The residue that gives this site its character is a lysine: a long, positively charged side chain on a helix whose neighbours are mostly greasy. A binder here has to offer oily surface and still find an answer to that charge. The target is the phage gp6-like head-tail connector protein from Eubacteriales, and the sequence shown may be one domain of it. The binder is a nanobody, a single antibody domain that makes contact mainly through three loops, CDR1, CDR2 and CDR3.

Target sequence: MEKLLENVKAELGITINDELIDKNITLKINAVKGYLENGGAKIDINNISGETLSCIAIGVNDLLNNKAGETKFSPAFNMLAMQICRR

Starting nanobody: QVQLVESGGGSVQAGGSLRLSCAASGSDISDLLMGWYRQAPGKQRELVAAILTDGSIDYADFVKGRFTISRDNAKNTVYLQMNSLKPEDTAVYYCKAVLRRRGRPYDSYLYWGQGTQVTVSS

The predicted pose of the binder on its target:
Amino acid sequence: MEKLLENVKAELGITINDELIDKNITLKINAVKGYLENGGAKIDINNISGETLSCIAIGVNDLLNNKAGETKFSPAFNMLAMQICRR
Amino acid sequence: QVQLVESGGGSVQAGGSLRLSCAASGSDISDLLMGWYRQAPGKQRELVAAILTDGSIDYADFVKGRFTISRDNAKNTVYLQMNSLKPEDTAVYYCKAVLRRRGRPYDSYLYWGQGTQVTVSS
Repeated sequence: MEKLLENVKAELGITINDELIDKNITLKINAVKGYLENGGAKIDINNISGETLSCIAIGVNDLLNNKAGETKFSPAFNMLAMQICRR
Repeated sequence: QVQLVESGGGSVQAGGSLRLSCAASGSDISDLLMGWYRQAPGKQRELVAAILTDGSIDYADFVKGRFTISRDNAKNTVYLQMNSLKPEDTAVYYCKAVLRRRGRPYDSYLYWGQGTQVTVSS
């Protein structure tokens, strides 16, 4: 998780180190990962492909821009998610 | 600009309870990541409890069910209910808020209250 958090922050250009910010991003990472796994994705957090990392980062960005109680994923996320969820 | 004002600190005997309040102004607390920190003399400031924008809560391991963080959006206030207080809980308690700036680059603004003293006597 720590390595995934760092890679997602790097993908999103988030350079600040703050305990509350990192907890919130981790919450969003887990939400996106769960969404993808429910869709059929097999995700090994110790061996994440560049496509899977990009998909997670886009999904996290989408959730960070949503208002409370709102879940809206971008077309870019949906396209990558469909590819990742294939067997 | 977000401003945070803590209150509710004081002196209490071991085993007692206190309730801390953090009144926020300048932003709705539903848009903030908020938490309570504490700093004992000679120690680094440490996280006690956090409440995230979706309402999820995280506690430090040393809390062990003794403290409860909550918020009241109508009063724009975050609370820390502290029960079963120990002398080791003696510290200045700070409220922290993080306001996420939307857009690019992804920036955040960090705000701290001035702190409220909690003293627990054996």

Residues are numbered sequentially along each chain. Nothing here was measured in a laboratory: the structures and the outcomes alike are computed by a structure prediction model.

The lysine is the target's K23. It shares its helix with L20, I21, N24 and L27, and the loop just before it carries I14, I16 and D18. A second helix adds N61, L64 and N65. In the starting model, the binder's D58 forms a salt bridge with K23, while its K96 pairs with the target's D18. The binder's L33, L52 and V98 cover the greasy helix, and Y106 reaches I14 and N61. This design is the first baseline, and each candidate is compared with the baseline of its moment.

Problem: Does the Y106S, L110W variant, with both mutations in CDR3, enhance binding of the binder to the target?

Solution: No, it is predicted to reduce binding, so the baseline stays. Y106 packs against the target's I14 and N61 and hydrogen-bonds to N61. S106 only grazes the loop from G13 to I16. W110 keeps L110's contact with I16 and adds I21 and a hydrogen bond to D18. A likely reason for the loss is that serine is too small to replace tyrosine's ring, though the pair doesn't separate the two effects.

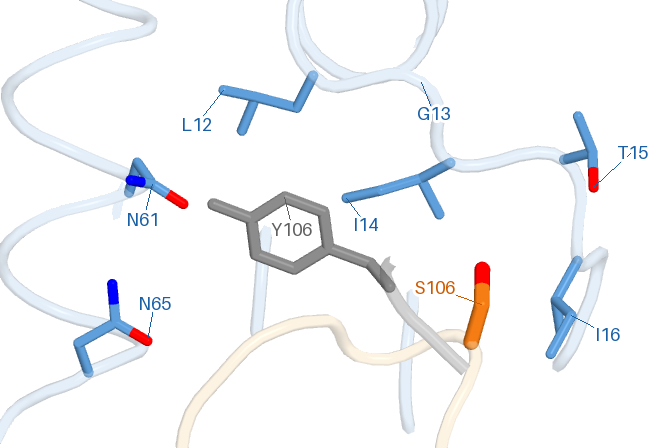
Y106S, with the old side chain in gray, the new one in orange and the target's L12, G13, I14, T15, I16, N61 and N65 in blue. Each close-up shows one of several predicted models, with close polar atoms joined by dashes; the text goes by what most predictions agree on, which may be fewer bonds.

Problem: Estimate whether D58L in CDR2 together with V98E in CDR3 improves, impairs, or maintains binding.

Solution: Likely impairs, and the predicted drop is large; the baseline is kept. D58 gives K23 an opposite charge, and V98 lies on the target's L20 and I21. The model finds no reliable placement for the candidate, so there are no new contacts to read. The chemistry suggests a double mismatch: L58 cannot pair with the lysine's charge, and E98 brings a charge to a greasy patch. Which matters more is left open.

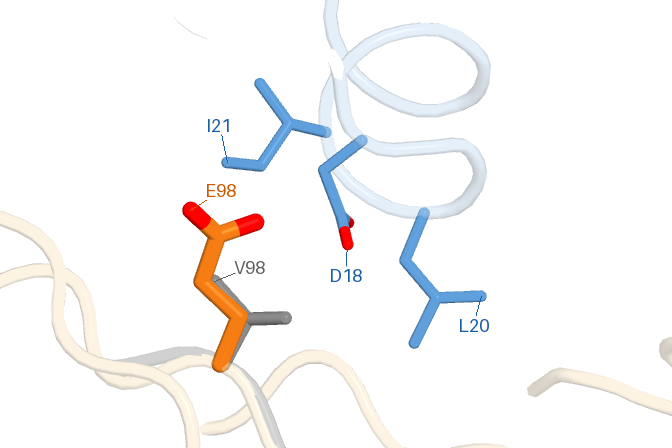
V98E, with the variant laid onto the earlier design's pose beside the target's D18, L20 and I21.

Problem: I would like to ask, if you don't mind, whether L33F in CDR1 with D54N in CDR2 is bad news for the binding of the binder.

Solution: Yes, it's predicted to be bad news, and the baseline holds. F33 covers the same target residues as L33: L20, I21 and N24. At position 54, a marginal contact with L27 becomes a marginal one with K28. The binder's T53 gains hydrogen bonds to N24 and K28, but R100 loses its packing on L64 and R102 its hydrogen bond to N65's backbone. Those CDR3 losses may outweigh the gains; neither mutation can be blamed alone.

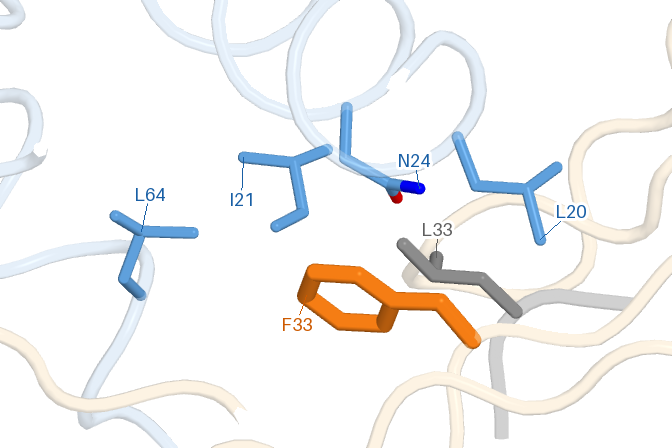
L33F beside the target's L20, I21, N24 and L64.

Problem: Does the G35K, L52Q variant, altering CDR1 and CDR2, show enhanced affinity over the baseline?

Solution: No, predicted affinity is diminished, and by a wide margin, so the baseline is unchanged. G35 sits close to the target's L20 with almost no contact of its own, while L52 packs on K23 and L27. The candidate has no dependable modelled pose. Lysine puts a long, charged chain where glycine has none, and glutamine is more polar than leucine beside L27. Either could plausibly hurt, and the pair cannot say which does.

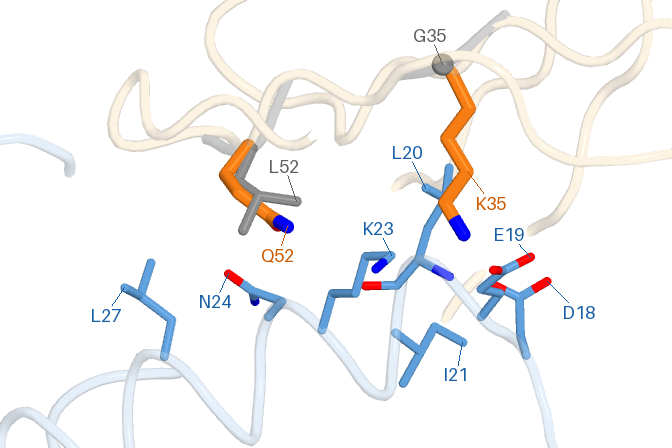
L52Q and G35K, with the variant laid onto the earlier design's pose, near the target's D18, E19, L20, I21, K23, N24 and L27.

Problem: Is binding to the target enhanced by the R102K variant, a single mutation in CDR3?

Solution: No, predicted binding is essentially unaltered, and the baseline carries on as before. R102 hydrogen-bonds to the backbone of the target's N65; K102 has no lasting contact. Both side chains are long and positively charged, and losing this one hydrogen bond seems to cost little in the model.

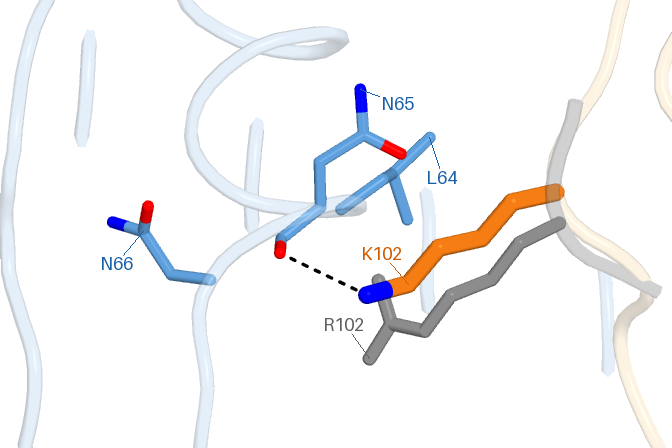
R102K beside the target's L64, N65 and N66.

Problem: Does the L52P, R102K variant, with one mutation in CDR2 and one in CDR3, enhance binding of the binder to the target?

Solution: No, predicted binding is unaltered, and the baseline remains in place. L52 packs on K23 and L27, whereas P52 packs on N24. K102 again drops the hydrogen bond to N65's backbone. Contacts elsewhere are reshuffled: the binder's D31 and D54 form salt bridges with K67 and K28, and T53 hydrogen-bonds to N66's backbone, while D58 stops packing on K23 and V98 on L20. The gains and losses may roughly cancel.

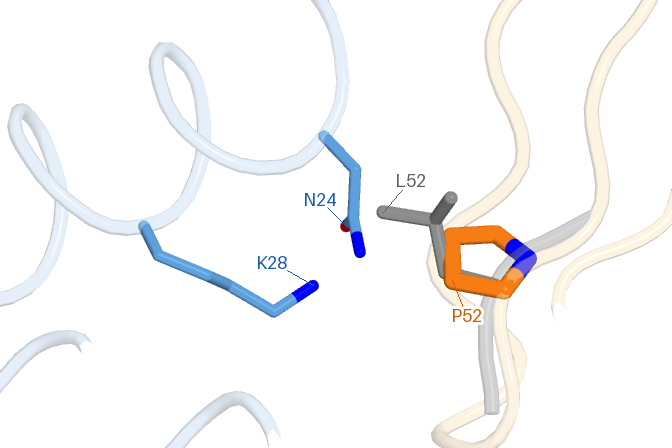
L52P, with the old binder laid onto the new pose, beside the target's N24 and K28.

Problem: Estimate whether L52W in CDR2 plus R102M in CDR3 improves, impairs, or maintains binding.

Solution: Likely impairs, according to the model, and the baseline stands. The starting contacts are L52's packing on K23 and L27 and R102's hydrogen bond to N65's backbone. Neither new side chain can be placed with confidence. Tryptophan is much bulkier than leucine and may not fit here, but methionine also removes a positive charge, so the cause is unresolved.

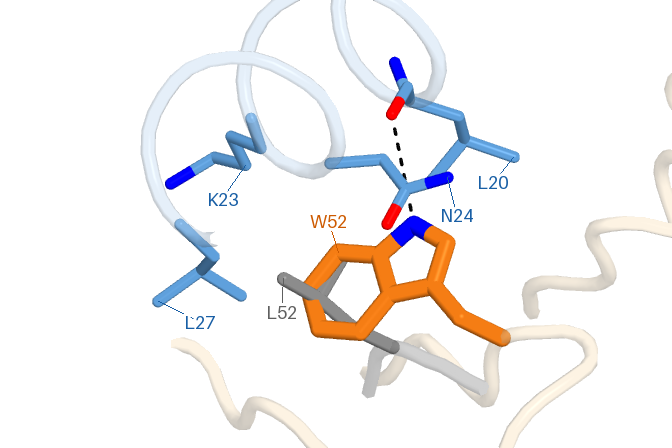
L52W beside the target's L20, K23, N24 and L27.

Problem: I would like to ask, if you don't mind, whether R100L with P105G, both in CDR3, is bad news for the binding of the binder.

Solution: No, it's good news: binding is predicted to be plainly better, and this candidate becomes the baseline. R100 packs on L64 and hydrogen-bonds to N65; L100 packs on I21 instead. G105 just brushes L12, where P105 had no steady contact. Y106 now packs on L64 and takes up a hydrogen bond to N65, and L52 adds N24, though R102 lets go of N65's backbone. A greasy leucine plausibly suits I21 better than a charged arginine, but the glycine may share the credit.

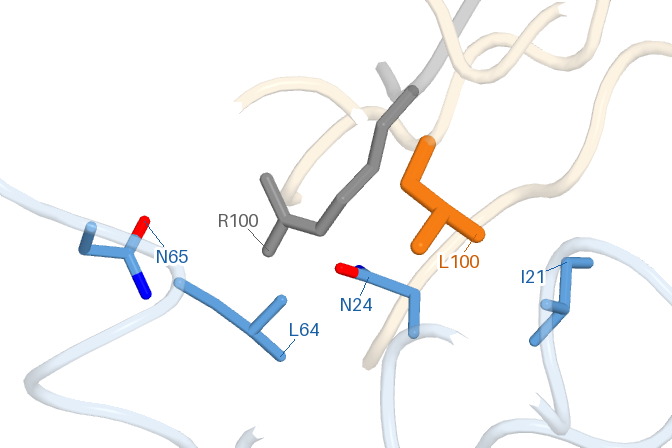
R100L beside the target's I21, N24, L64 and N65.

Problem: Does the S56R, L110Y variant, changing CDR2 and CDR3, show enhanced affinity over the baseline?

Solution: No, predicted affinity is diminished, so the R100L, P105G design is still the baseline. On paper the contacts grow: S56 merely touches L27 while R56 packs on it, and Y110 keeps L110's packing on I16 and adds D18. The contacts therefore don't explain the loss, and the pair doesn't show which mutation causes it.

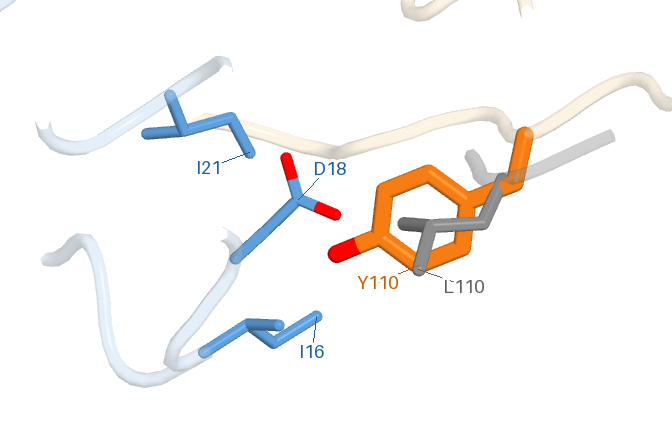
L110Y beside the target's I16, D18 and I21.

Problem: Is binding to the target enhanced by the D58N variant, a single mutation in CDR2?

Solution: No, essentially unaltered in the prediction, and the baseline keeps D58. The aspartate packs on K23 and forms a salt bridge with it. Asparagine is similar in size but uncharged, so the packing survives and the salt bridge goes. Y106 also gains packing on N61. The model seems to treat the charge pair as dispensable so long as a polar side chain of this size still covers the lysine.

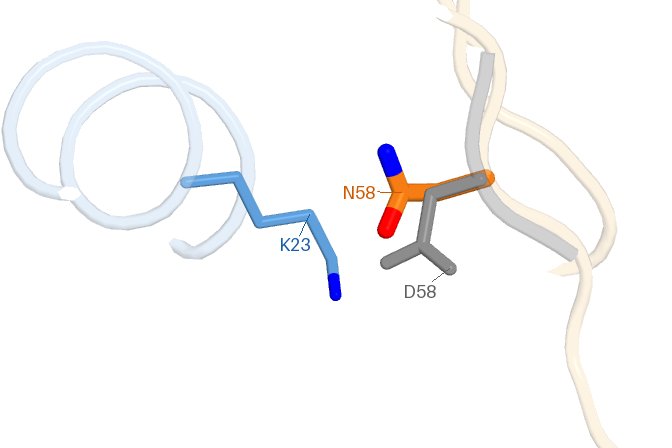
D58N beside the target's K23.

Problem: Does the G105S variant, a single mutation in CDR3, enhance binding of the binder to the target?

Solution: No, predicted binding is unaltered, and G105 stays in the baseline. Glycine grazes L12; serine grazes L12 and G13. Y106 also picks up packing on N61. Serine is a small addition at the edge of the interface, which fits a result this flat.

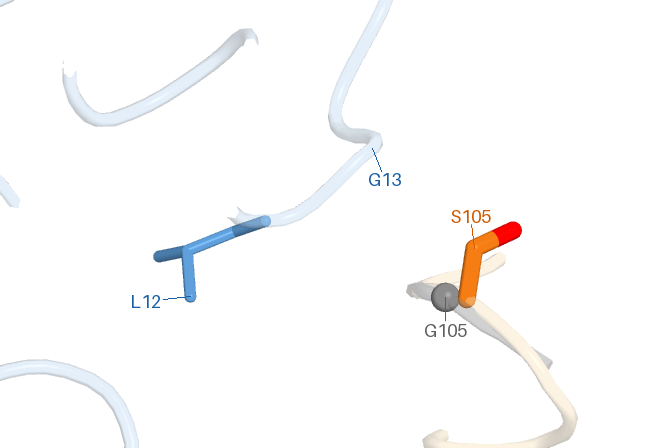
G105S beside the target's L12 and G13.

Problem: Estimate whether G35H, a single mutation in CDR1, improves, impairs, or maintains binding.

Solution: Likely impairs, with a large predicted loss, so the baseline retains its glycine. G35 makes only a faint contact with L20, yet with histidine there the model cannot settle on a trustworthy pose. The likely reason is size: this spot appears to have no space for a ring.

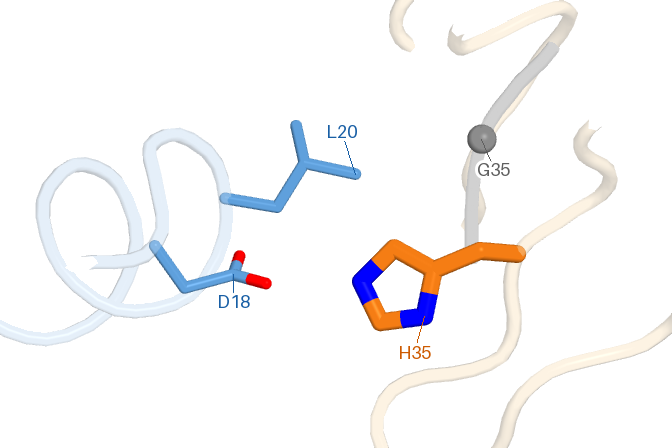
G35H beside the target's D18 and L20.

Problem: I would like to ask, if you don't mind, whether L33D in CDR1 with R102K in CDR3 is bad news for the binding of the binder.

Solution: No, the prediction is neither good nor bad, and the baseline is unchanged. L33 packs on L20, I21 and N24; D33 gives up the two greasy residues but hydrogen-bonds to N24 while still packing on it. R102's hydrogen bond to N61 fades to light touches on N61 and N65 with K102. Y106 gains a backbone-to-backbone hydrogen bond with L12. The new polar contacts may offset the lost greasy ones.

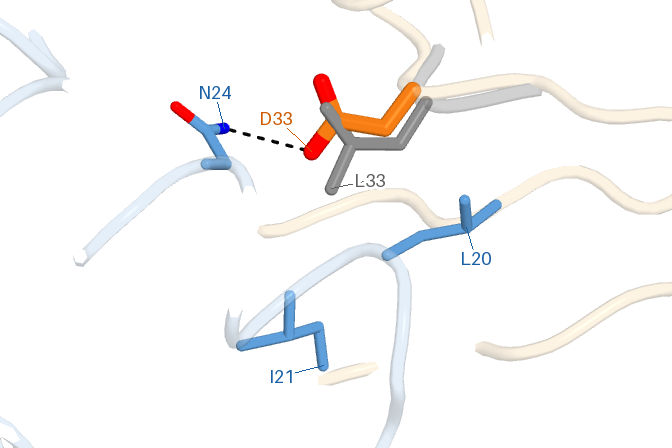
L33D beside the target's L20, I21 and N24.

Problem: Does the L33F variant, now a single mutation in CDR1, show enhanced affinity over the baseline?

Solution: Yes, predicted affinity is plainly enhanced, and F33 joins the baseline. It packs on the same L20, I21 and N24 as leucine did, with a larger, aromatic surface that probably suits this greasy patch. T53 gains hydrogen bonds to N24 and K28, and Y106 one between its backbone and L12's. The same mutation sat in a losing pair earlier, alongside D54N and with R100 still present, so its benefit may depend on its surroundings.

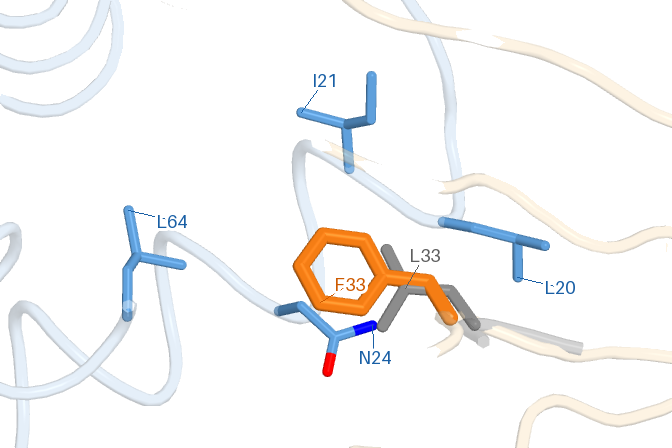
L33F beside the target's L20, I21, N24 and L64.

Problem: Is binding to the target enhanced by the I57T, R102K variant, which alters CDR2 and CDR3?

Solution: Yes, the model expects it to be plainly enhanced, and both mutations enter the baseline. Position 57 has no steady target contact with either residue. R102 barely meets N61, whereas K102 hydrogen-bonds to it. That bond may help, but R102K alone made no difference in the starting design, and the contacts don't show what T57 contributes. The credit belongs to the pair.

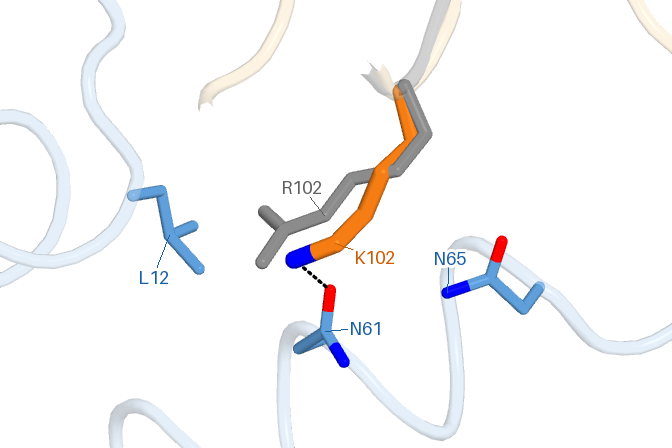
R102K beside the target's L12, N61 and N65.

Problem: Does the F33L, K96W variant, with mutations in CDR1 and CDR3, enhance binding of the binder to the target?

Solution: No, it is predicted to reduce binding severely, and the baseline stands. F33 packs on L20, I21 and N24; K96 packs on L20 and forms a salt bridge with D18. The candidate yields no pose worth reading. Tryptophan has no charge to offer D18, a plausible cause of much of the damage, since leucine at 33 was workable in earlier baselines. Still, the two mutations were not tested apart.

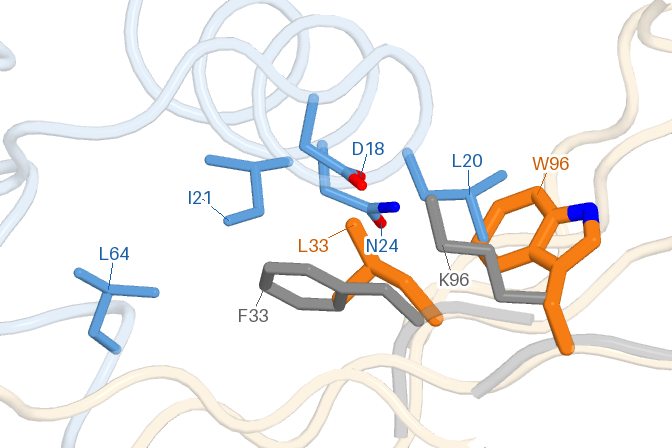
F33L and K96W, with the variant laid onto the earlier design's pose, near the target's D18, L20, I21, N24 and L64.

The best design overall is therefore the baseline carrying L33F, I57T, R100L, R102K and P105G, predicted to bind far better than the start.

Final nanobody: QVQLVESGGGSVQAGGSLRLSCAASGSDISDLFMGWYRQAPGKQRELVAAILTDGSTDYADFVKGRFTISRDNAKNTVYLQMNSLKPEDTAVYYCKAVLLRKGRGYDSYLYWGQGTQVTVSS

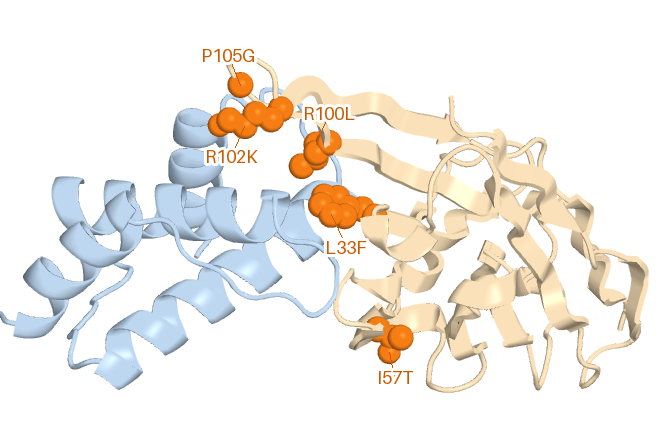
The whole final complex, with the target in pale blue, the binder in pale orange and the side chains that differ from the start as orange spheres.

What does this target want from a binder? The predictions favor a greasy center with polar contacts around it. Against L20 and I21, they favor phenylalanine at 33, V98, and leucine at 100, though that last gain came together with P105G. Position 35 should stay glycine: histidine alone was costly, and lysine was part of a failed pair.

For the charges, K96 facing D18 looks worth keeping, with the caution that its only replacement came alongside F33L. K23 wants a compact polar partner at 58, where aspartate and asparagine score alike. Y106 spans L12, I14, N61, L64 and N65 in the final model, and its one replacement, serine, sat in a losing pair. Lysine at 102 is safe and can reach N61.

Leucine remains the sensible choice at 52, where proline was tolerated but glutamine and tryptophan appeared in losing pairs, and at 110, where both larger aromatics did too. Above all, the predictions advise against bulk at 35 and urge caution about placing a negative charge at 98 or giving up the positive one at 96.